The binder covers a stretch of a putative gamma-glutamylcyclotransferase from Nocardia where strands bearing valine and methionine run alongside loops and helices, with charged side chains scattered around them. All structures and binding outcomes described here are computed, and none comes from an experiment.

Target sequence: MFAYGTLQFGPVLEVLLGRTPEMDVAVARGWRVAALPQRLYPGLVAEPGRMAGGLVLRGLTAADWRIIEAFEDPEYDLRPIELIGYEQPVRTFVWSSAVTGNDWLPEVFVSHHLDRYVERTAQWRQERA

The starting design is an 89-residue minibinder that meets this surface with two helices: MSDEEKRRRKRRRRKFIRWIEDMMDKMYEKILYLFRKALNTDDPEEKEELTEILYEVAKELMDFIEWYEYWEEELEREDEDDDDDWFSR

Folding the sequences together gives this model.
């Protein structure tokens, strides 16, 4: 899975999946990581001339995928995209709704929101246990 | 904040810092690989593509460096508070 937003952070995955999977840095040509209206998490949208950086999560089980799909906003569309250096398309969550004109700033999320987001994710996970 | 909540937050931040360090190491190795490959290719289109990837990976590394510095300072601040409390016991 290509993670460009909140699922690229090891602490989030630790509480969501019970472990941090193996991760590799990856880049998608022709995509933008956009800030979303009234949401802390971003959306991936097609944009010629842009590049989106992120991480490929490896070794996800069927159970991991069920948890991730249940956790993710239903306005995401899970579909394969091409990543530079990958022979086969890699699945990612493409945003299907409105975006802002601003790029998503991961430094703002990390410094202001990550701790609370990890706590909320852990709570969401416990409520489903 | 309870002592248990402080300890749990501190452990989470330590794990996050270690994860950032591991990812910075991986990005550094990928940058070296991409740079060497870009220097050694004769194909102008491949050289341009490798340079674009290199730039994006370098931008990601810079983000991780900023995150590392921020969270290391936050952890150091928490350690200073604990040391002060320790001496008052």
């Amino acid at each position: 899975m290509f993670a460009y937003g909140t699922l690229q952070f090891g602490p989030v995955l630790e509480v969501l999946l019970g472990r941090t999977p193996e991760m590799d840095v990856a880049v998608a040509r022709g995509w933008r990581v956009a800030a979303l209206p009234q949401r802390l998490y971003p959306g991936l949208v097609a944009e010629p001339g842009r590049m989106a950086g992120g991480l490929v999560l490896r070794g996800l089980t069927a159970a991991d995928w069920r948890i991730i799909e249940a956790f993710e906003d239903p306005e995401y569309d899970l579909r394969p995209i091409e990543l530079i250096g990958y022979e086969q398309p890699v699945r990612t969550f493409v945003w299907s709704s409105a975006v802002t004109g601003n790029d998503w700033l991961p430094e703002v999320f990390v410094s202001h929101h990550l701790d609370r987001y990890v706590e909320r994710t852990a709570q969401w996970r416990q409520e489903r246990a | 904040m309870s002592d248990e909540e402080k300890r749990r937050r501190k452990r989470r931040r330590r794990k996050f810092i270690r994860w950032i360090e591991d990812m910075m190491d991986k990005m550094y190795e990928k940058i070296l690989y991409l740079f060497r490959k870009a220097l050694n290719t004769d194909d102008p289109e491949e050289k341009e593509e490798l340079t674009e990837i290199l730039y994006e990976v370098a931008k990601e590394l810079m983000d991780f460096i900023e995150w590392y510095e921020y969270w290391e300072e936050e952890l150091e601040r928490e350690d200073e508070d604990d040391d002060d409390d320790w001496f008052s016991r």

Each candidate is made from the reference, the best design so far, and compared with it.

The first candidate has phenylalanine in place of Trp19, which extends from the binder's first helix to target Gln8, Phe9, Gly10, Met23 and Leu55. The edit decreases predicted affinity and is dropped. The smaller ring finds target Thr20 but leaves Gln8 and Leu55, suggesting that it takes the breadth of an indole to span this patch.

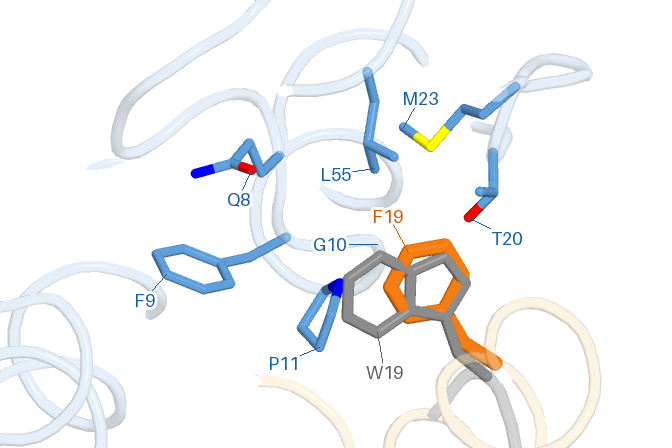
Phenylalanine (orange) in place of Trp19 (gray), with target residues including Gln8, Phe9, Met23 and Leu55 in blue. Each close-up shows one of several predicted models, with close polar atoms joined by dashes; the description keeps to bonds found in a majority of the models.

A turn earlier, methionine in place of Phe16 replaces a ring that lies against target Pro11, Val110 and Leu114. In the prediction the edit seems to hurt, so Phe16 stays. Methionine keeps only Pro11, which binder Trp19 now also touches. The likely cost in this design is poorer coverage of the target's hydrophobic Val110 and Leu114.

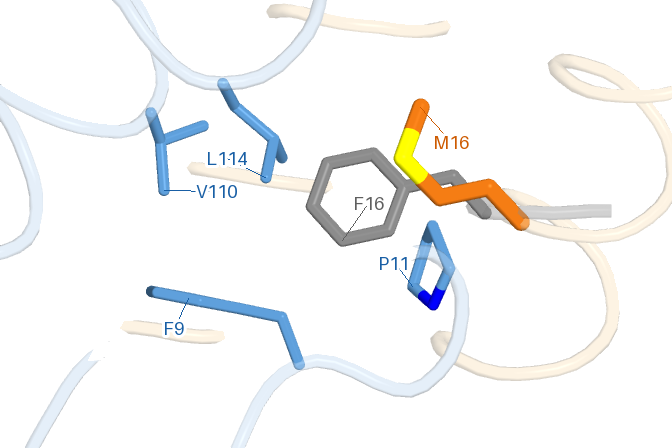
Methionine in place of Phe16, beside target Phe9, Pro11, Val110 and Leu114.

On the second helix, serine in place of Glu60 shortens a side chain that rests on target Gly53 and hydrogen-bonds to the backbone of Gly54. The modeled complex suggests no real change in binding, and the reference stands. Serine makes no lasting target contact, so the hydrogen bond may be worth little more than the bonds to water it displaces.

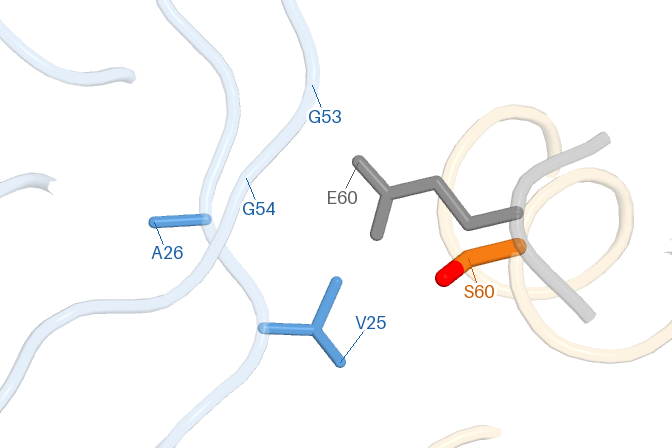
Serine in place of Glu60, near target Gly53 and Gly54.

Glutamine in place of the binder's Met23 puts an amide where the first helix meets the target's own Met23 and Leu55. Against the reference, this candidate ranks about equally for predicted binding and is set aside. Glutamine only grazes target Met23, while binder Lys30 gains a salt bridge to target Asp24, which may offset the lost packing.

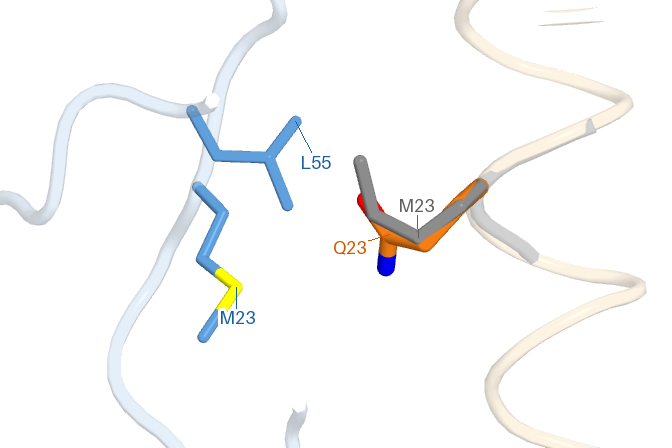
Glutamine in place of binder Met23, facing target Met23 and Leu55.

The next candidate has leucine in place of Glu52 and histidine in place of Trp71, both on the second helix. Glu52 pairs with target Arg29 and touches Met51, while Trp71 lies on target Val110 and Asp115. Together the edits have a neutral influence on predicted binding, and neither is kept. Leucine meets target Met51 and Ile84, and histidine just brushes Val110. Binder Arg12 lets go of target Asp115 and Val118, and binder Lys26 loses its hydrogen bond to the target's Met23 backbone. New hydrophobic contact may balance these losses.

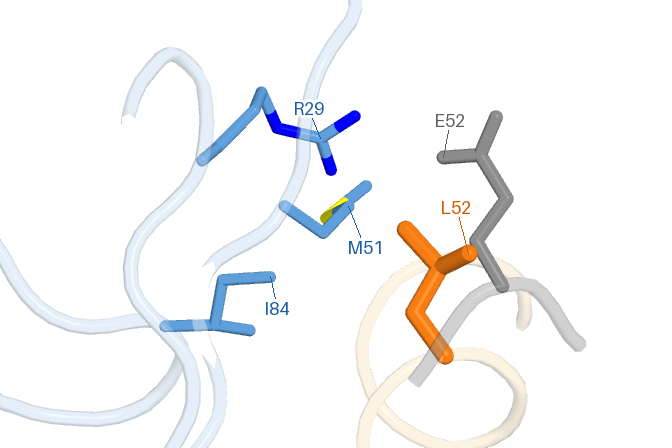
Leucine in place of Glu52, with target Arg29, Met51 and Ile84.

Alanine in place of Ile53 trims a second-helix residue that leans on target Ile84. This candidate is predicted to outperform the reference and replaces it. Alanine touches target Val27 as well as Ile84, and binder Glu49 gains a salt bridge to target Arg29. At the far end, binder Arg12 and Tyr70 lose their bridge to target Asp115 and packing against Ser111, respectively. A small, helix-favoring side chain probably lets this end settle closer to the target's strands.

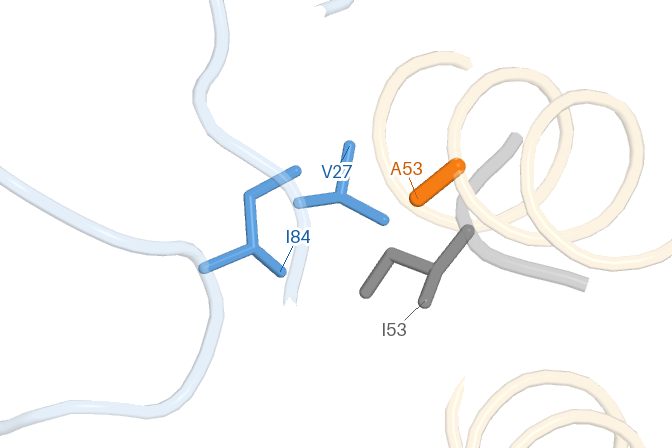
Alanine in place of Ile53, next to target Val27 and Ile84.

With Ala53 carried forward, arginine in place of Glu74 reverses a charge late in the second helix, at a position with no persistent target contact. The edit does not appreciably alter predicted affinity and is left out. Arginine finds no partner either, presumably because the target is out of reach.

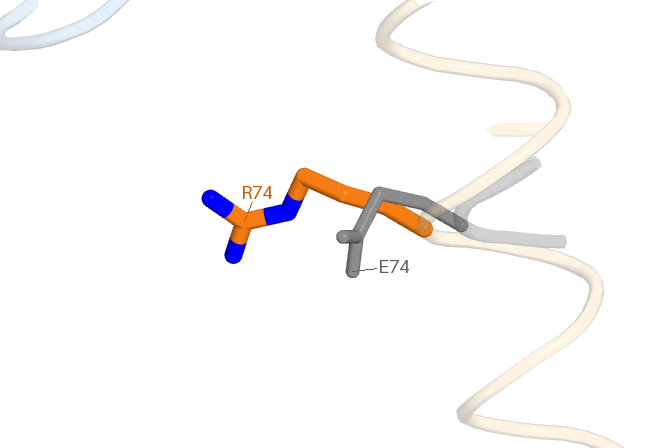
Arginine in place of Glu74, with no target residue near enough to draw.

Another candidate combines leucine in place of Phe16 with phenylalanine in place of Ala53. Phe16 covers target Pro11, Val110 and Leu114, and Ala53 sits against target Val27 and Ile84. The pair seems to hurt predicted binding and is discarded. Leucine retains only Leu114. The new ring adds target Ala26, and binder Trp71 gains target Ser111, but binder Lys30 and Glu60 lose their hydrogen bonds to the target backbone. Bulk at position 53 may wedge the helices away from the strands, although neither edit is tested alone.

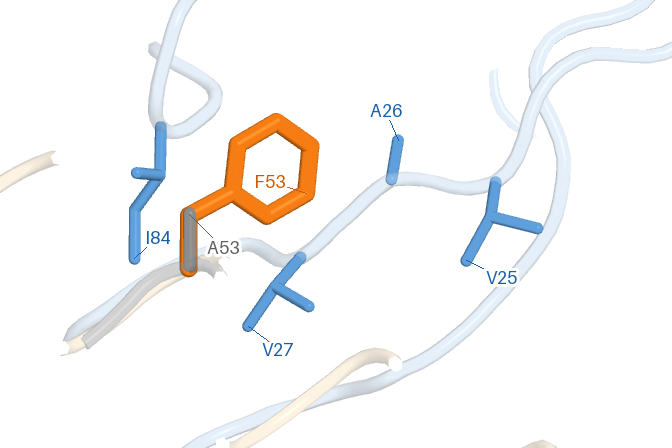
Phenylalanine in place of Ala53 near target Val25, Ala26, Val27 and Ile84, with the old binder laid onto the new pose.

Valine in place of Lys26 comes together with tryptophan in place of Val57. From the first helix, Lys26 skims target Glu22, Met23 and Val25, and from the second, Val57 presses on that same Val25. Modeling suggests that the edits greatly loosen binding, and the reference stays. The candidate cannot be placed reliably on the target, so its contacts are unknown. An indole may be too large for the space valine fills, but the edit at position 26 could also contribute.

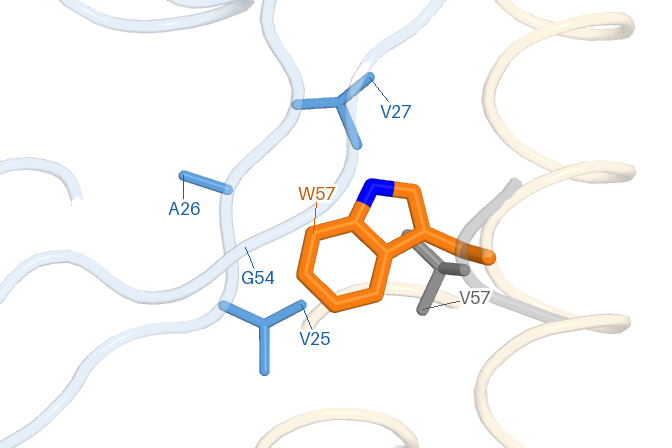
Tryptophan in place of Val57 near target Val25, Ala26, Val27 and Gly54, with the variant laid onto the earlier design's pose.

Histidine in place of Tyr33 changes a first-helix ring that has no regular contact with the target. The candidate ranks level with the reference for computed binding and is not adopted. Histidine also stays clear of the target, which likely explains the indifference.

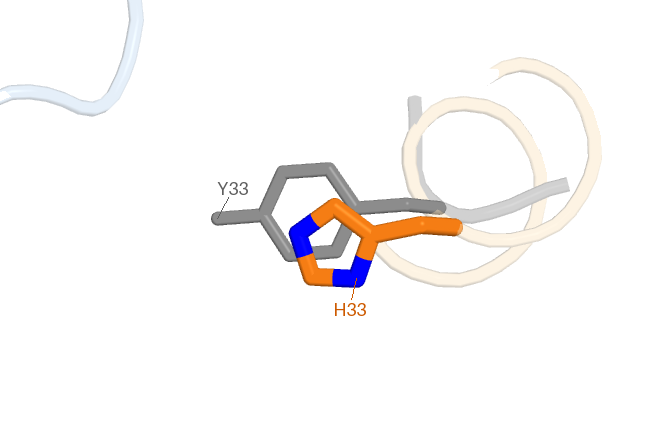
Histidine in place of Tyr33, with no target residue close enough to show.

Glutamine in place of Arg12 removes a first-helix charge that pairs with target Glu119, from a side chain that also lies along Val118. The edit is neutral for predicted binding, and Arg12 remains. Glutamine holds neither contact, and binder Arg13 loses its bridge to target Asp115 as well. These peripheral ion pairs appear to add little, perhaps because water competes for them.

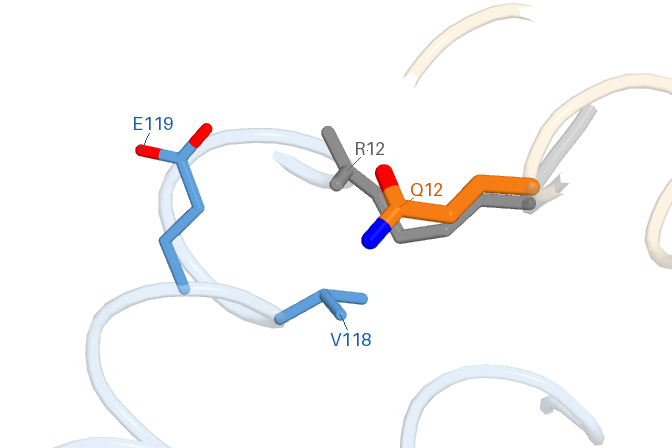
Glutamine in place of Arg12, near target Val118 and Glu119.

Tyrosine in place of Phe64 adds a hydroxyl to a second-helix ring with no sustained target contact. In the calculation this candidate outperforms the reference, and Tyr64 joins Ala53. Tyrosine lightly touches target Gln8 and Phe9. Its hydroxyl may suit the polar groups there, but such faint contact does not fully explain the gain.

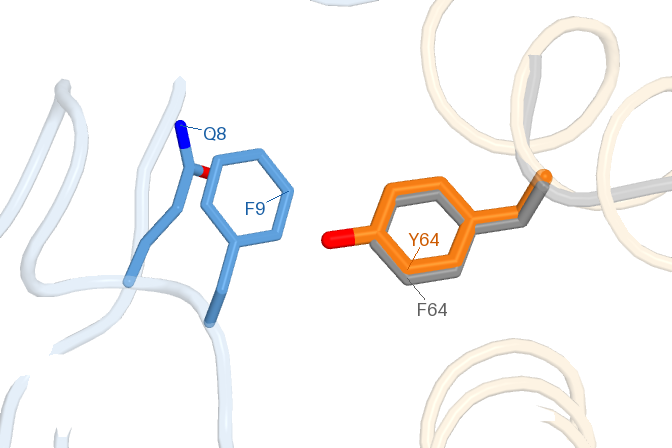
Tyrosine in place of Phe64, beside target Gln8 and Phe9.

Serine in place of Glu49 shortens a second-helix residue that lies against target Arg29 and Ile84 and forms a salt bridge with the arginine. Expected affinity is essentially unaltered, so the reference holds. Serine hydrogen-bonds to Arg29 and binder Glu52 takes over the bridge, while binder Lys30 loses its bond to the target's Val25 backbone. Target Arg29 seems able to change partners at little cost.

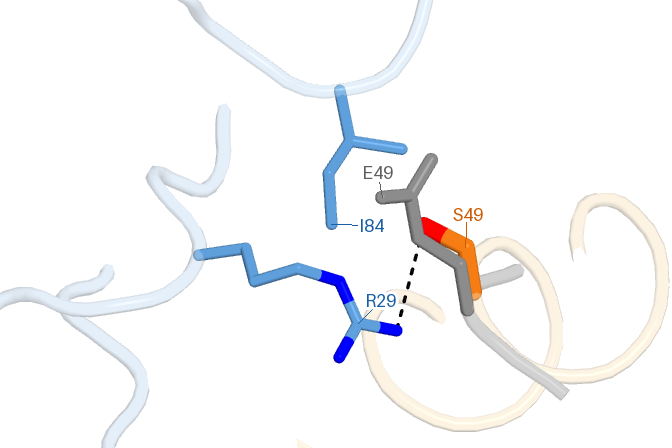
Serine in place of Glu49, with target Arg29 and Ile84.

Aspartate in place of Glu49 revisits that contact with target Arg29 and Ile84, alongside glutamate in place of Asp63, which sits on the same helix near the like charge of target Glu107. The edits seem to do nothing to predicted binding and are not retained. Aspartate keeps the bridge to Arg29, now shared with binder Glu52, and Glu63 grazes target Pro106. Both edits preserve charge, which may be why so little changes.

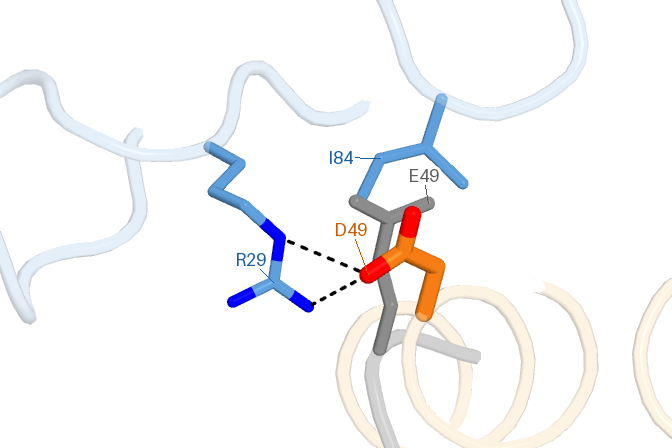
Aspartate in place of Glu49, with target Arg29 and Ile84.

Phenylalanine in place of Leu50 and glutamine in place of Trp71 alter opposite ends of the second helix. In the reference, Leu50 only brushes target Ile84, and Trp71 is similarly light on target Val110. The modeled complex suggests tighter binding, and the candidate becomes the reference with both edits. Phenylalanine settles against Ile84, while glutamine has no stable target contact. Binder Lys15 gains a bridge to target Glu14, but binder Arg12 and Lys30 lose theirs to target Glu119 and Asp24, and binder Phe16 leaves Val110. Fuller coverage of Ile84 is a plausible cause, though the credit cannot be divided between the edits.

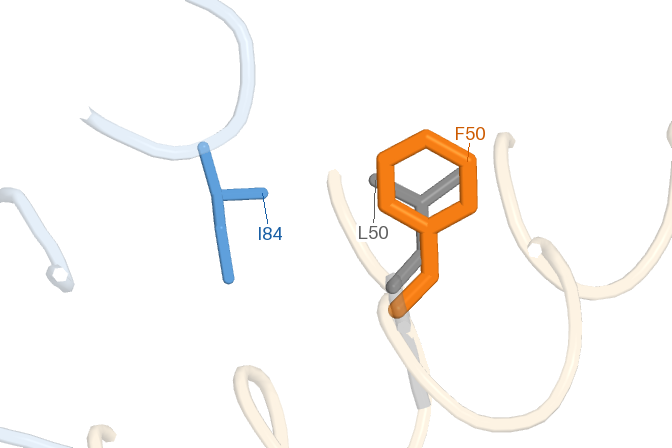
Phenylalanine in place of Leu50, beside target Ile84.

On the first helix, aspartate in place of Lys15 accompanies leucine in place of Phe16. Lys15 pairs with target Glu14, and Phe16 now rests on target Pro11 and Leu114. The candidate ranks about equally with the reference for predicted binding and is not taken up. Aspartate loses the bridge, leucine keeps only Pro11, and binder Trp19 leaves target Gln8. Meanwhile binder Trp67 shifts from target Pro106 and Glu107 onto Leu114, binder Asp63 meets Glu107, and binder Lys30 regains target Asp24. This rearrangement may make up for the missing ring.

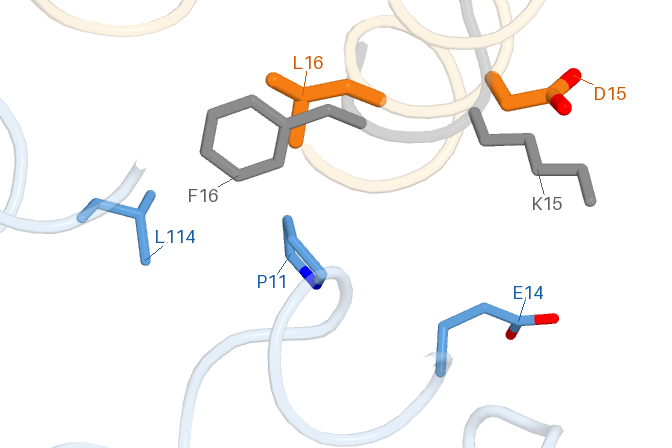
Leucine in place of Phe16 and aspartate in place of Lys15, near target Pro11, Glu14 and Leu114.

The best design overall carries Phe50, Ala53, Tyr64 and Gln71. It ranks far above the start for predicted binding, with a confidently modeled interface.

Final sequence: MSDEEKRRRKRRRRKFIRWIEDMMDKMYEKILYLFRKALNTDDPEEKEEFTEALYEVAKELMDYIEWYEYQEEELEREDEDDDDDWFSR

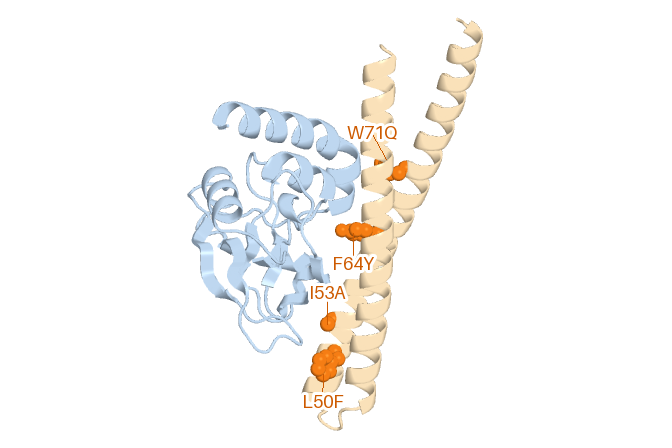
The final complex, with the target pale blue, the binder pale orange and the side chains that differ from the start as orange spheres.

The predictions favor a binder whose hydrophobic side chains are sized to each part of this surface. On the first helix, they prefer a broad tryptophan at position 19, over target Gln8, Phe9, Gly10 and Met23. Phenylalanine at 16 suits target Pro11 and Leu114: methionine does worse, and leucine breaks even only in a candidate where binder Trp67 covers Leu114. On the second helix, they favor a small alanine at 53 against target Val27 and Ile84, tyrosine at 64, and phenylalanine at 50 together with glutamine at 71. Binder Val57 on target Val25, and binder Trp67 on target Phe9, Pro106, Glu107 and Val110, also belong to the modeled interface, though neither is tested alone.

The edits to avoid are a smaller ring at 19 and, on the evidence of paired edits, large aromatics at 53 or 57. Changes to the binder's charged residues at 12, 49, 60 and 74 leave predicted binding about the same, so the predictions favor close fit over additional salt bridges.